Student: The target is a bacterial type II toxin of the RelE/ParE family: MTPVRFLRDAQRELVETARYYERCSSGLGGSFLDEIARVVEFLSNHPEAGRPLGSGYRRLLAQRFPYALIYRVTDKGVICVAVAHARRDPGYWRRRNRRST

The starting binder is a nanobody, numbered sequentially along its chain: QVQLQESGGGLVQAGDSLRLSCAASGRTFNIRDMGWFRQAPGKEREFVAGIILALNLTHYADFVKGRFTISRDNVKNTVYLQMNSLKPEDTAVYYCAAADRVIYNSNPASWDYWGQGTQVTVSS

Co-folded model of the target and the binder:
Amino acid sequence: MTPVRFLRDAQRELVETARYYERCSSGLGGSFLDEIARVVEFLSNHPEAGRPLGSGYRRLLAQRFPYALIYRVTDKGVICVAVAHARRDPGYWRRRNRRST
Amino acid sequence: QVQLQESGGGLVQAGDSLRLSCAASGRTFNIRDMGWFRQAPGKEREFVAGIILALNLTHYADFVKGRFTISRDNVKNTVYLQMNSLKPEDTAVYYCAAADRVIYNSNPASWDYWGQGTQVTVSS
Repeated sequence: MTPVRFLRDAQRELVETARYYERCSSGLGGSFLDEIARVVEFLSNHPEAGRPLGSGYRRLLAQRFPYALIYRVTDKGVICVAVAHARRDPGYWRRRNRRST
Repeated sequence: QVQLQESGGGLVQAGDSLRLSCAASGRTFNIRDMGWFRQAPGKEREFVAGIILALNLTHYADFVKGRFTISRDNVKNTVYLQMNSLKPEDTAVYYCAAADRVIYNSNPASWDYWGQGTQVTVSS
């Protein structure tokens, strides 16, 4: 199984979204995170299943919530750079995973 | 059946650190969420920290304020609670809890499995 990691900004998005859903209905935050966990388990077994977005990024949609994982596959595993609402601007996360060179 | 065994409690002075451990055994492959609760004498059991295992995602009660860190050993089915800057008001029995689904809330009734607890006493 390929390890899957989240950038700090993507983890923040997970937490913020779970809190939003929990305010909507008790238990809904847990349901959202449970869905994301299942997408991560799928991705760890099928790292190249997401739709290519160019520049090495891929997008994998959740089924029960309008969210996607935006990620790259590296030699050390999958790096999730965003947990993005499906209708959000598709490019907002592109500056997150830049390394100093 | 899942069994949870806490360890690492004890008597310490204010400002000290302790690390609690919770080892899970039995049919552990279905556990998706683990966490820590505490109960002081005469008070209700309250949430301290949790970790969603598949996401390695941690969350904390507001009173923690960065003093405690939950972590896990991926190989051993063990979670830890590192408690720094301990205060006398942290004195309580600390309970490990686990669930077969993602709980992500502070309600003790939502959690499926419980340890017997370990005492932490912080003197001034």

Where does it sit?

Tutor: On a largely helical surface, where the target presents hydrophobic Leu14, Val15, Ala18, Leu33, Ile36, Ala37 and Val40, plus Phe6 from a strand. Gln11, Gly30, Asp34 and Glu41 also line the site. Every structure and binding verdict here comes from computation, not experiment.

Student: In the binder's CDR2, Leu55 packs against target Phe6, Leu33, Ile36, Ala37 and Val40. What does L55H do?

Tutor: It is predicted to be severely damaging, and no reliable pose emerges. Histidine's polar ring probably finds no hydrogen-bond partners in that greasy pocket.

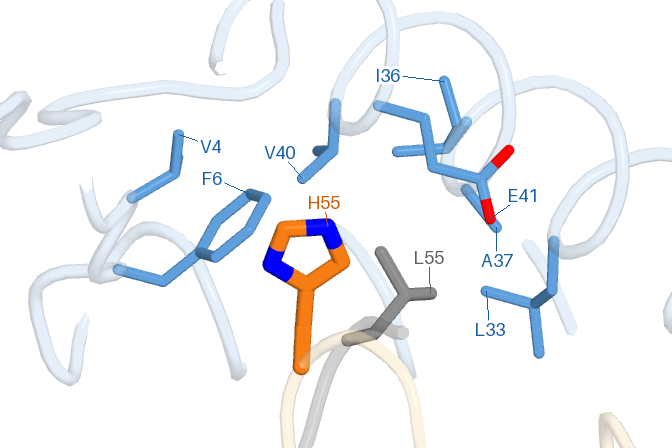
L55H overlaid on the incumbent's pose near target Phe6, Leu33 and Ile36, with the old side chain gray, the new orange and the target blue. Here and below, any dashes link polar atoms that lie close in one sampled model; the text follows the consensus of the predictions, so the two can differ.

Student: Binder Arg32, in CDR1, forms a salt bridge with target Glu41 but lies near the like-charged Arg38. What about R32Y?

Tutor: That mutant is far inferior by the score and cannot be placed with confidence. Tyrosine removes the repulsion but also the salt bridge, which likely matters more.

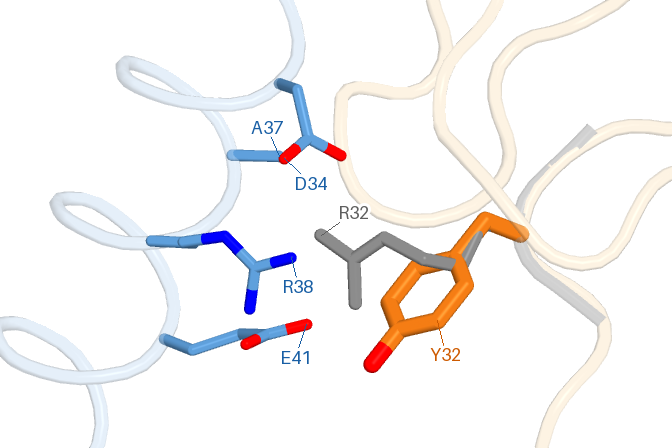
R32Y overlaid on the incumbent's pose beside target Asp34, Arg38 and Glu41.

Student: Suppose R32K comes with N30S, I103P and N105S. Besides Arg32, only binder Ile103 reaches the target, grazing Gly30.

Tutor: The combination is predicted to be damaging. Lys32 only brushes target Asp34, without the Glu41 bridge. The serines and Pro103 make no lasting contact, and binder Val102 leaves target Gly30. Proline may distort CDR3, but no mutation is isolated.

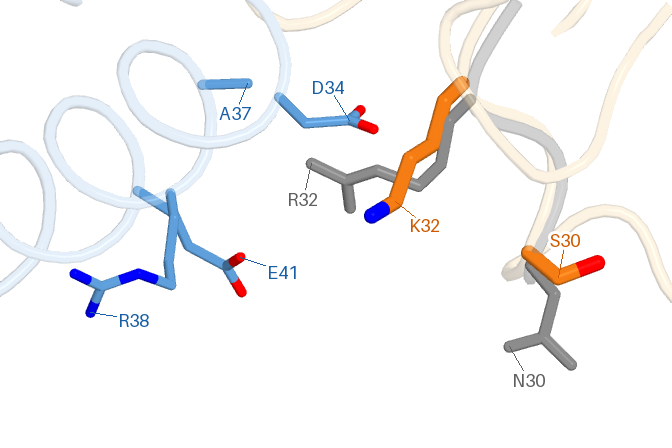
R32K and N30S, with target Asp34, Ala37, Arg38 and Glu41.

Student: And R32H, A54P, L57R and Y104R? Alongside Arg32's bridge, binder Ala54 rests on target Ala37, Leu57 on Val15 and Leu33, and Tyr104 on Ala18 and Leu33.

Tutor: Far inferior by the score, with no dependable pose. Putting charges against a hydrophobic surface is a plausible cause, though the proline or the loss of Arg32 could also be responsible.

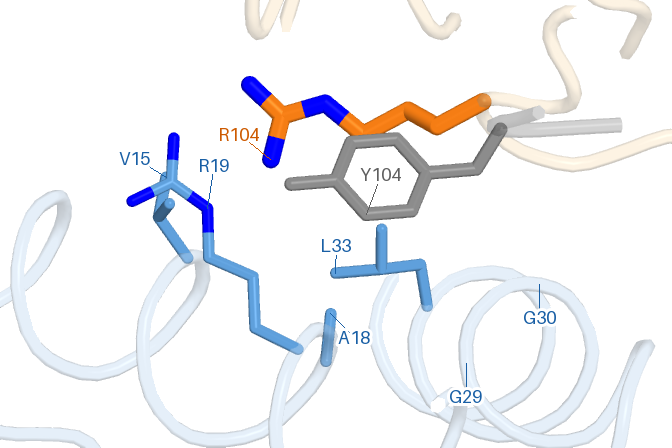
Y104R overlaid on the incumbent's pose near target Val15, Ala18 and Leu33.

Student: Binder Asn56 just skims target Gln11. How does N56Q fare?

Tutor: It is predicted to be tolerated, and the starting design remains the incumbent. Glutamine skims Gln11 too, so lengthening this peripheral amide seems to matter little.

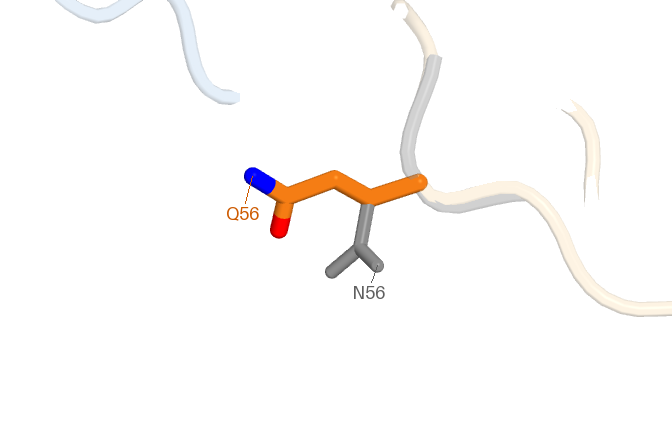
N56Q, with no target residue near enough to draw.

Student: Take R32A, L55F, I103Y and Y104G. Those binder positions hold the bridge to target Glu41, the Phe6 pocket, the light Gly30 contact and the packing on Ala18 and Leu33.

Tutor: Together they are predicted to be heavily damaging, and the placement is uncertain. Losing both a charge and an aromatic ring could explain it, but the individual effects are unresolved.

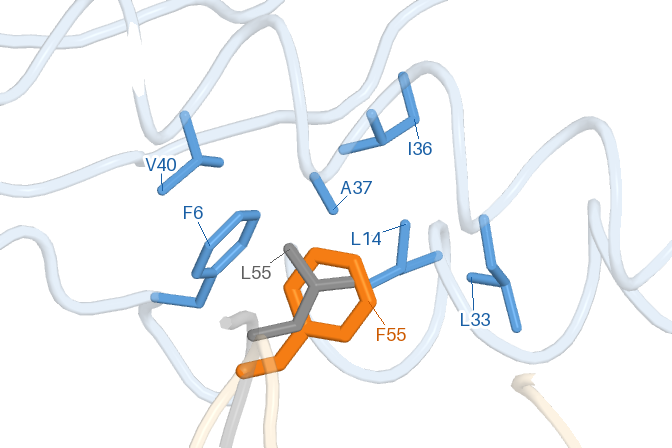
L55F among target Phe6, Leu14, Leu33 and Ile36.

Student: What if L55F, in that pocket, comes with A99G, N105H and S106T, at CDR3 positions without steady target contact?

Tutor: This mutant is predicted to be tolerated, though it does not replace the incumbent. Phe55 keeps target Phe6, Leu33, Ile36 and Ala37, and trades Val40 for Leu14. His105 grazes target Arg19, while Gly99 and Thr106 stay clear.

The pose shifts. Binder Ile52 leaves target Leu33, Leu57 exchanges Val15 and Leu33 for Gln11, Arg32 gains Gly30, and Arg101 gains Glu22. The pocket apparently accepts a larger hydrophobe, so Phe55 alone is unlikely to explain the previous result.

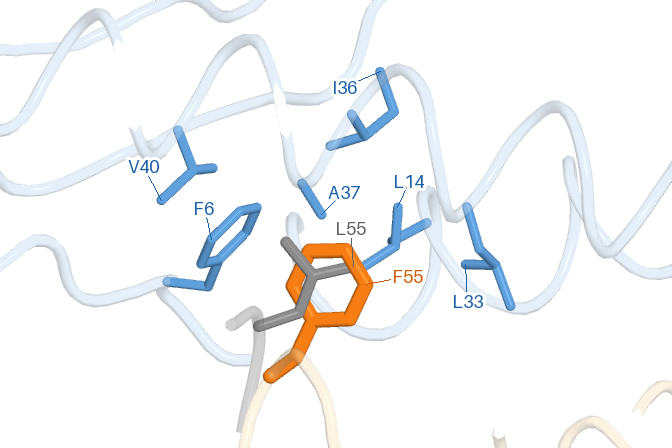
L55F with target Phe6, Leu14, Leu33, Ala37 and Val40.

Student: Binder Val102 lies against target Gly30 and Asp34. What happens with V102G?

Tutor: It is inferior by the score. Glycine holds no contact, and the binder moves: Leu55 loses target Phe6, Leu57 loses Leu33, and Tyr104 loses Ala18. Binder Leu57 picks up target Gln11, and Ile103 picks up Ala18 and Glu22, but these apparently do not compensate. Valine probably helps seat the whole interface.

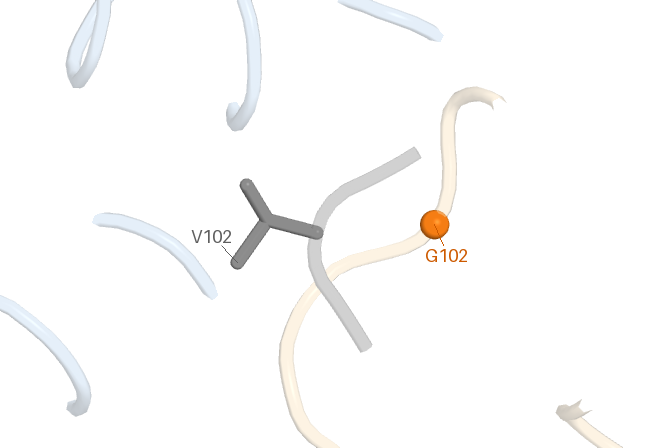
V102G, with the old binder overlaid on the new pose and no target residue within drawing range.

Student: Binder Asp33, in CDR1, has no steady target contact. What about D33E?

Tutor: It is predicted to be advantageous, and this mutant becomes the incumbent. Glu33 makes no steady contact either, so its own contacts do not explain the gain.

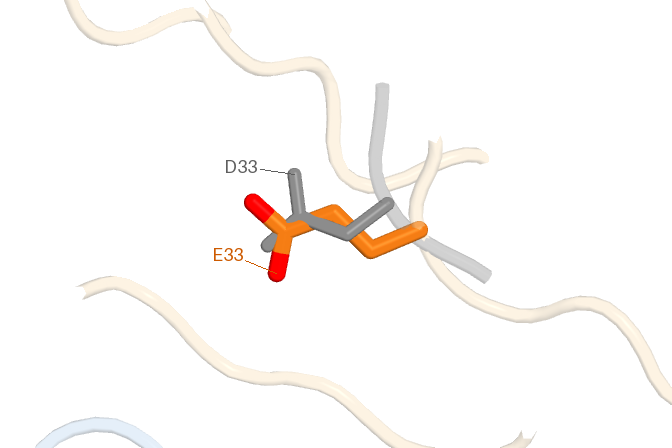
D33E, with no target residue close enough to show.

Student: And A109G, at a CDR3 position that also stays off the target?

Tutor: It is level with the incumbent by the score and is not adopted. Glycine makes no contact either, and the methyl group seems dispensable.

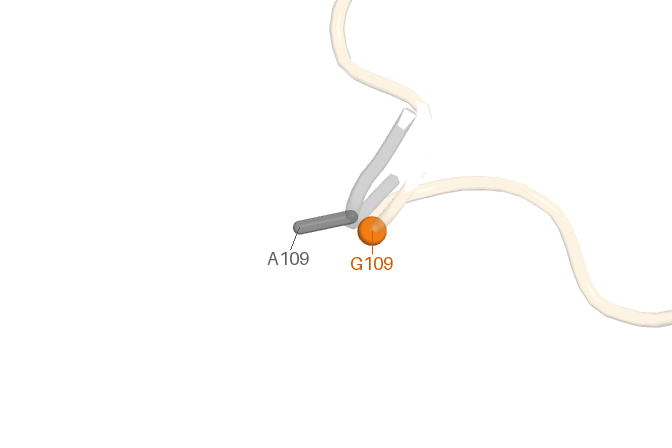
A109G, with no target residue in drawing range.

Student: Now consider N30S, R32K, D100T and A109G. In the incumbent, binder Arg32 bridges to target Asp34 and Glu41 while pressing against Arg38. Binder Asp100 grazes Arg38, and the other positions are out of contact.

Tutor: This mutant is superior by the score, and all its mutations carry forward. Lys32 keeps the Glu41 bridge, giving up Asp34 but escaping Arg38. Ser30, Thr100 and Gly109 make no steady contact. Reduced repulsion may help, but R32K also appeared in an inferior mutant, where the bridge was lost, so lysine alone cannot take the credit.

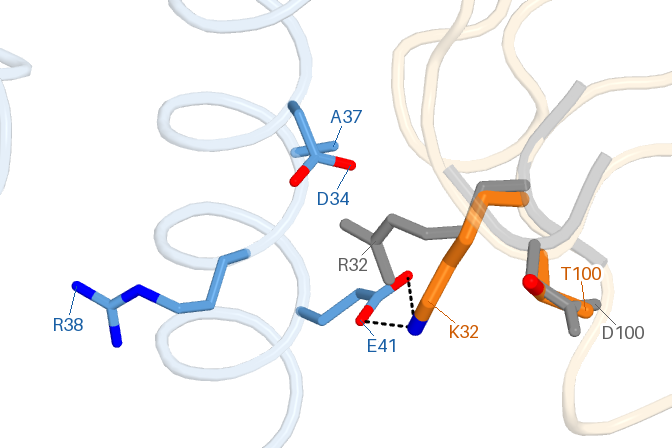
R32K and D100T beside target Asp34, Arg38 and Glu41.

Student: What of A54G, L57F, I103Y and Y104N? Binder Ala54 now meets target Ala37 and Glu41, and Leu57 meets Gln11, Val15 and Leu33. Ile103 skims Gly30, and Tyr104 covers Ala18 and Leu33.

Tutor: They are predicted to be strongly damaging. In a shifted pose, Gly54 hardly reaches target Ala37, Phe57 moves onto Phe6, Gln11 and Leu14, and Tyr103 brushes Arg19. Asn104 meets Val15 and makes a backbone hydrogen bond with Arg19.

Binder Lys32 swaps target Glu41 for Asp34, Leu55 swaps Phe6 for Leu14, and Val102 gains Ala18. Binder positions 52, 57 and 104 all leave target Leu33, which probably costs more than the new contacts repay.

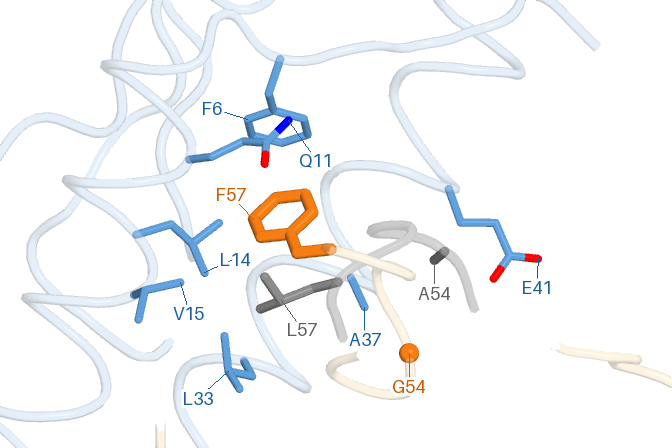
L57F and A54G with target Phe6, Gln11, Leu14, Leu33 and Ala37.

Student: Binder Ile52 also leans on target Leu33. How about I52D with A54S, L57P and Y104D, at those same packing positions?

Tutor: The mutant is far inferior by the score, and no trustworthy pose is found. Burying carboxylates against leucine would be costly, and proline may bend CDR2, though these effects cannot be separated.

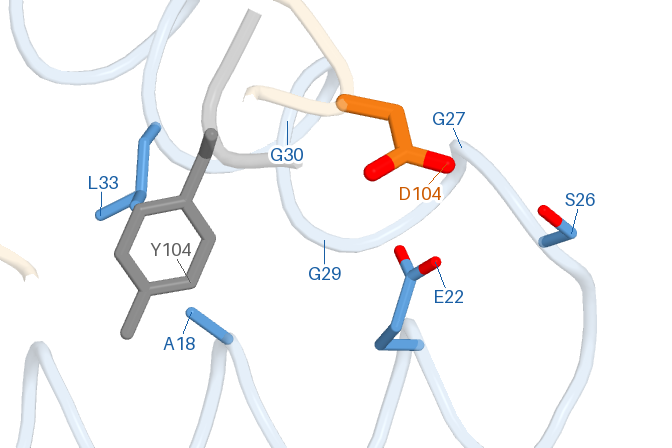
Y104D overlaid on the incumbent's pose near target Ala18, Glu22 and Leu33.

Student: And N56E, I103V, N105S and S110V? Binder Asn56 and Ile103 lightly touch target Gln11 and Gly30, respectively, and the others have no steady contact.

Tutor: The set is predicted to be advantageous, giving a new incumbent. Val103 still skims Gly30, while Glu56, Ser105 and Val110 stay off the target. The contacts offer no explanation for the gain.

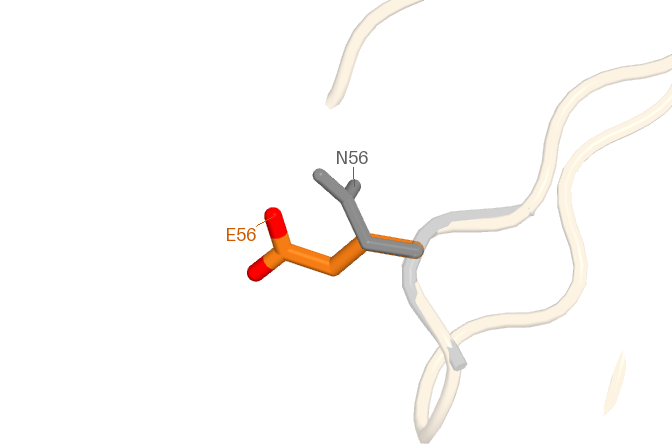
N56E, with no target residue close enough to appear.

Student: With binder Val103 just skimming target Gly30, what does V103F do?

Tutor: It is predicted to be severely damaging. Phenylalanine makes the same faint contact, so the cause is unclear. Its bulk may disturb the loop between binder Val102 and Tyr104.

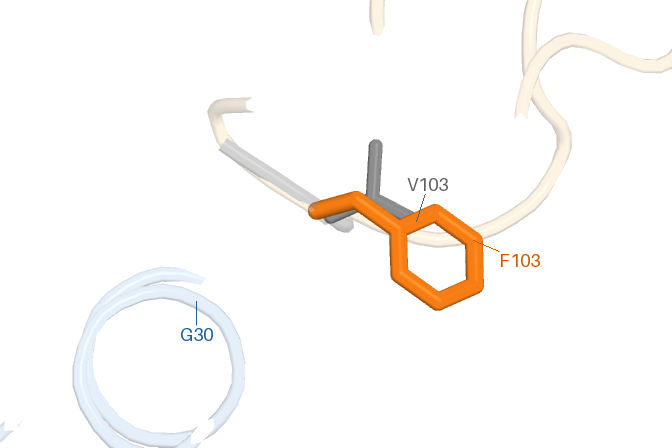
V103F beside target Gly30.

Student: What about I52W, L55F, R101H and V102P? Binder Ile52 rests on target Leu33, Leu55 fills the Phe6 pocket, and Arg101 grazes Asp34. Val102 now packs against Leu33 and Asp34, with a backbone hydrogen bond to Asp34.

Tutor: That mutant is far inferior by the score, with no credible pose. Tryptophan may crowd the interface, and proline lacks a backbone NH to donate. Phe55 was tolerated in another combination, but no single cause is established.

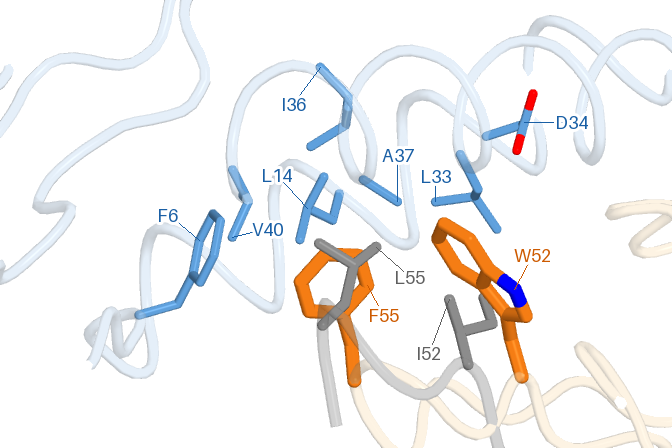
L55F and I52W with target Phe6, Leu33, Asp34 and Ile36.

Student: Which design is best overall?

Tutor: The incumbent carrying N30S, R32K, D33E, N56E, D100T, I103V, N105S, A109G and S110V. It is far superior to the start by the score, and its predicted interface is confident.

Its sequence is: QVQLQESGGGLVQAGDSLRLSCAASGRTFSIKEMGWFRQAPGKEREFVAGIILALELTHYADFVKGRFTISRDNVKNTVYLQMNSLKPEDTAVYYCAAATRVVYSSNPGVWDYWGQGTQVTVSS

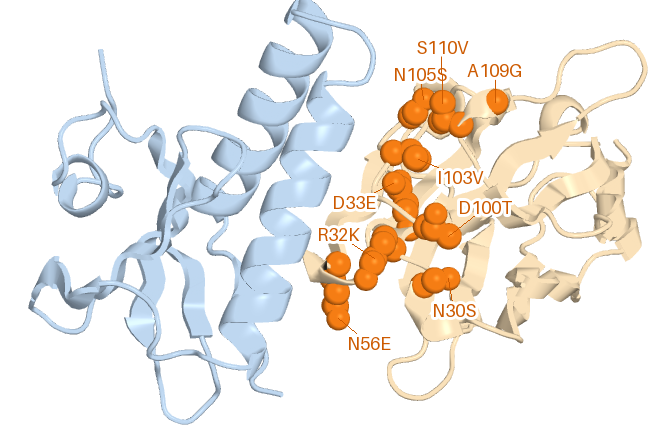
The final complex, with the target pale blue, the binder pale orange and side chains differing from the start as orange spheres.

Student: So what does this target want from a binder?

Tutor: The predictions favor hydrophobic cover around target Leu33, supplied by binder Ile52, Leu55, Leu57, Val102 and Tyr104, with small Ala54 against target Ala37. Binder position 55 suits leucine, or phenylalanine in some company, while Val102 appears to steady the pose. Support for positions 52, 54, 57 and 104 comes only from their contacts and from combined mutations.

They also favor a positive side chain at binder position 32 that reaches target Glu41, ideally clear of Arg38, and a modest aliphatic residue at 103. The gains come with that core preserved and mutations mostly at its edges or beyond. They argue against polar or charged groups on the hydrophobic patch, tyrosine at 32, glycine at 102, phenylalanine at 103 and, more tentatively, proline in the contacting loops.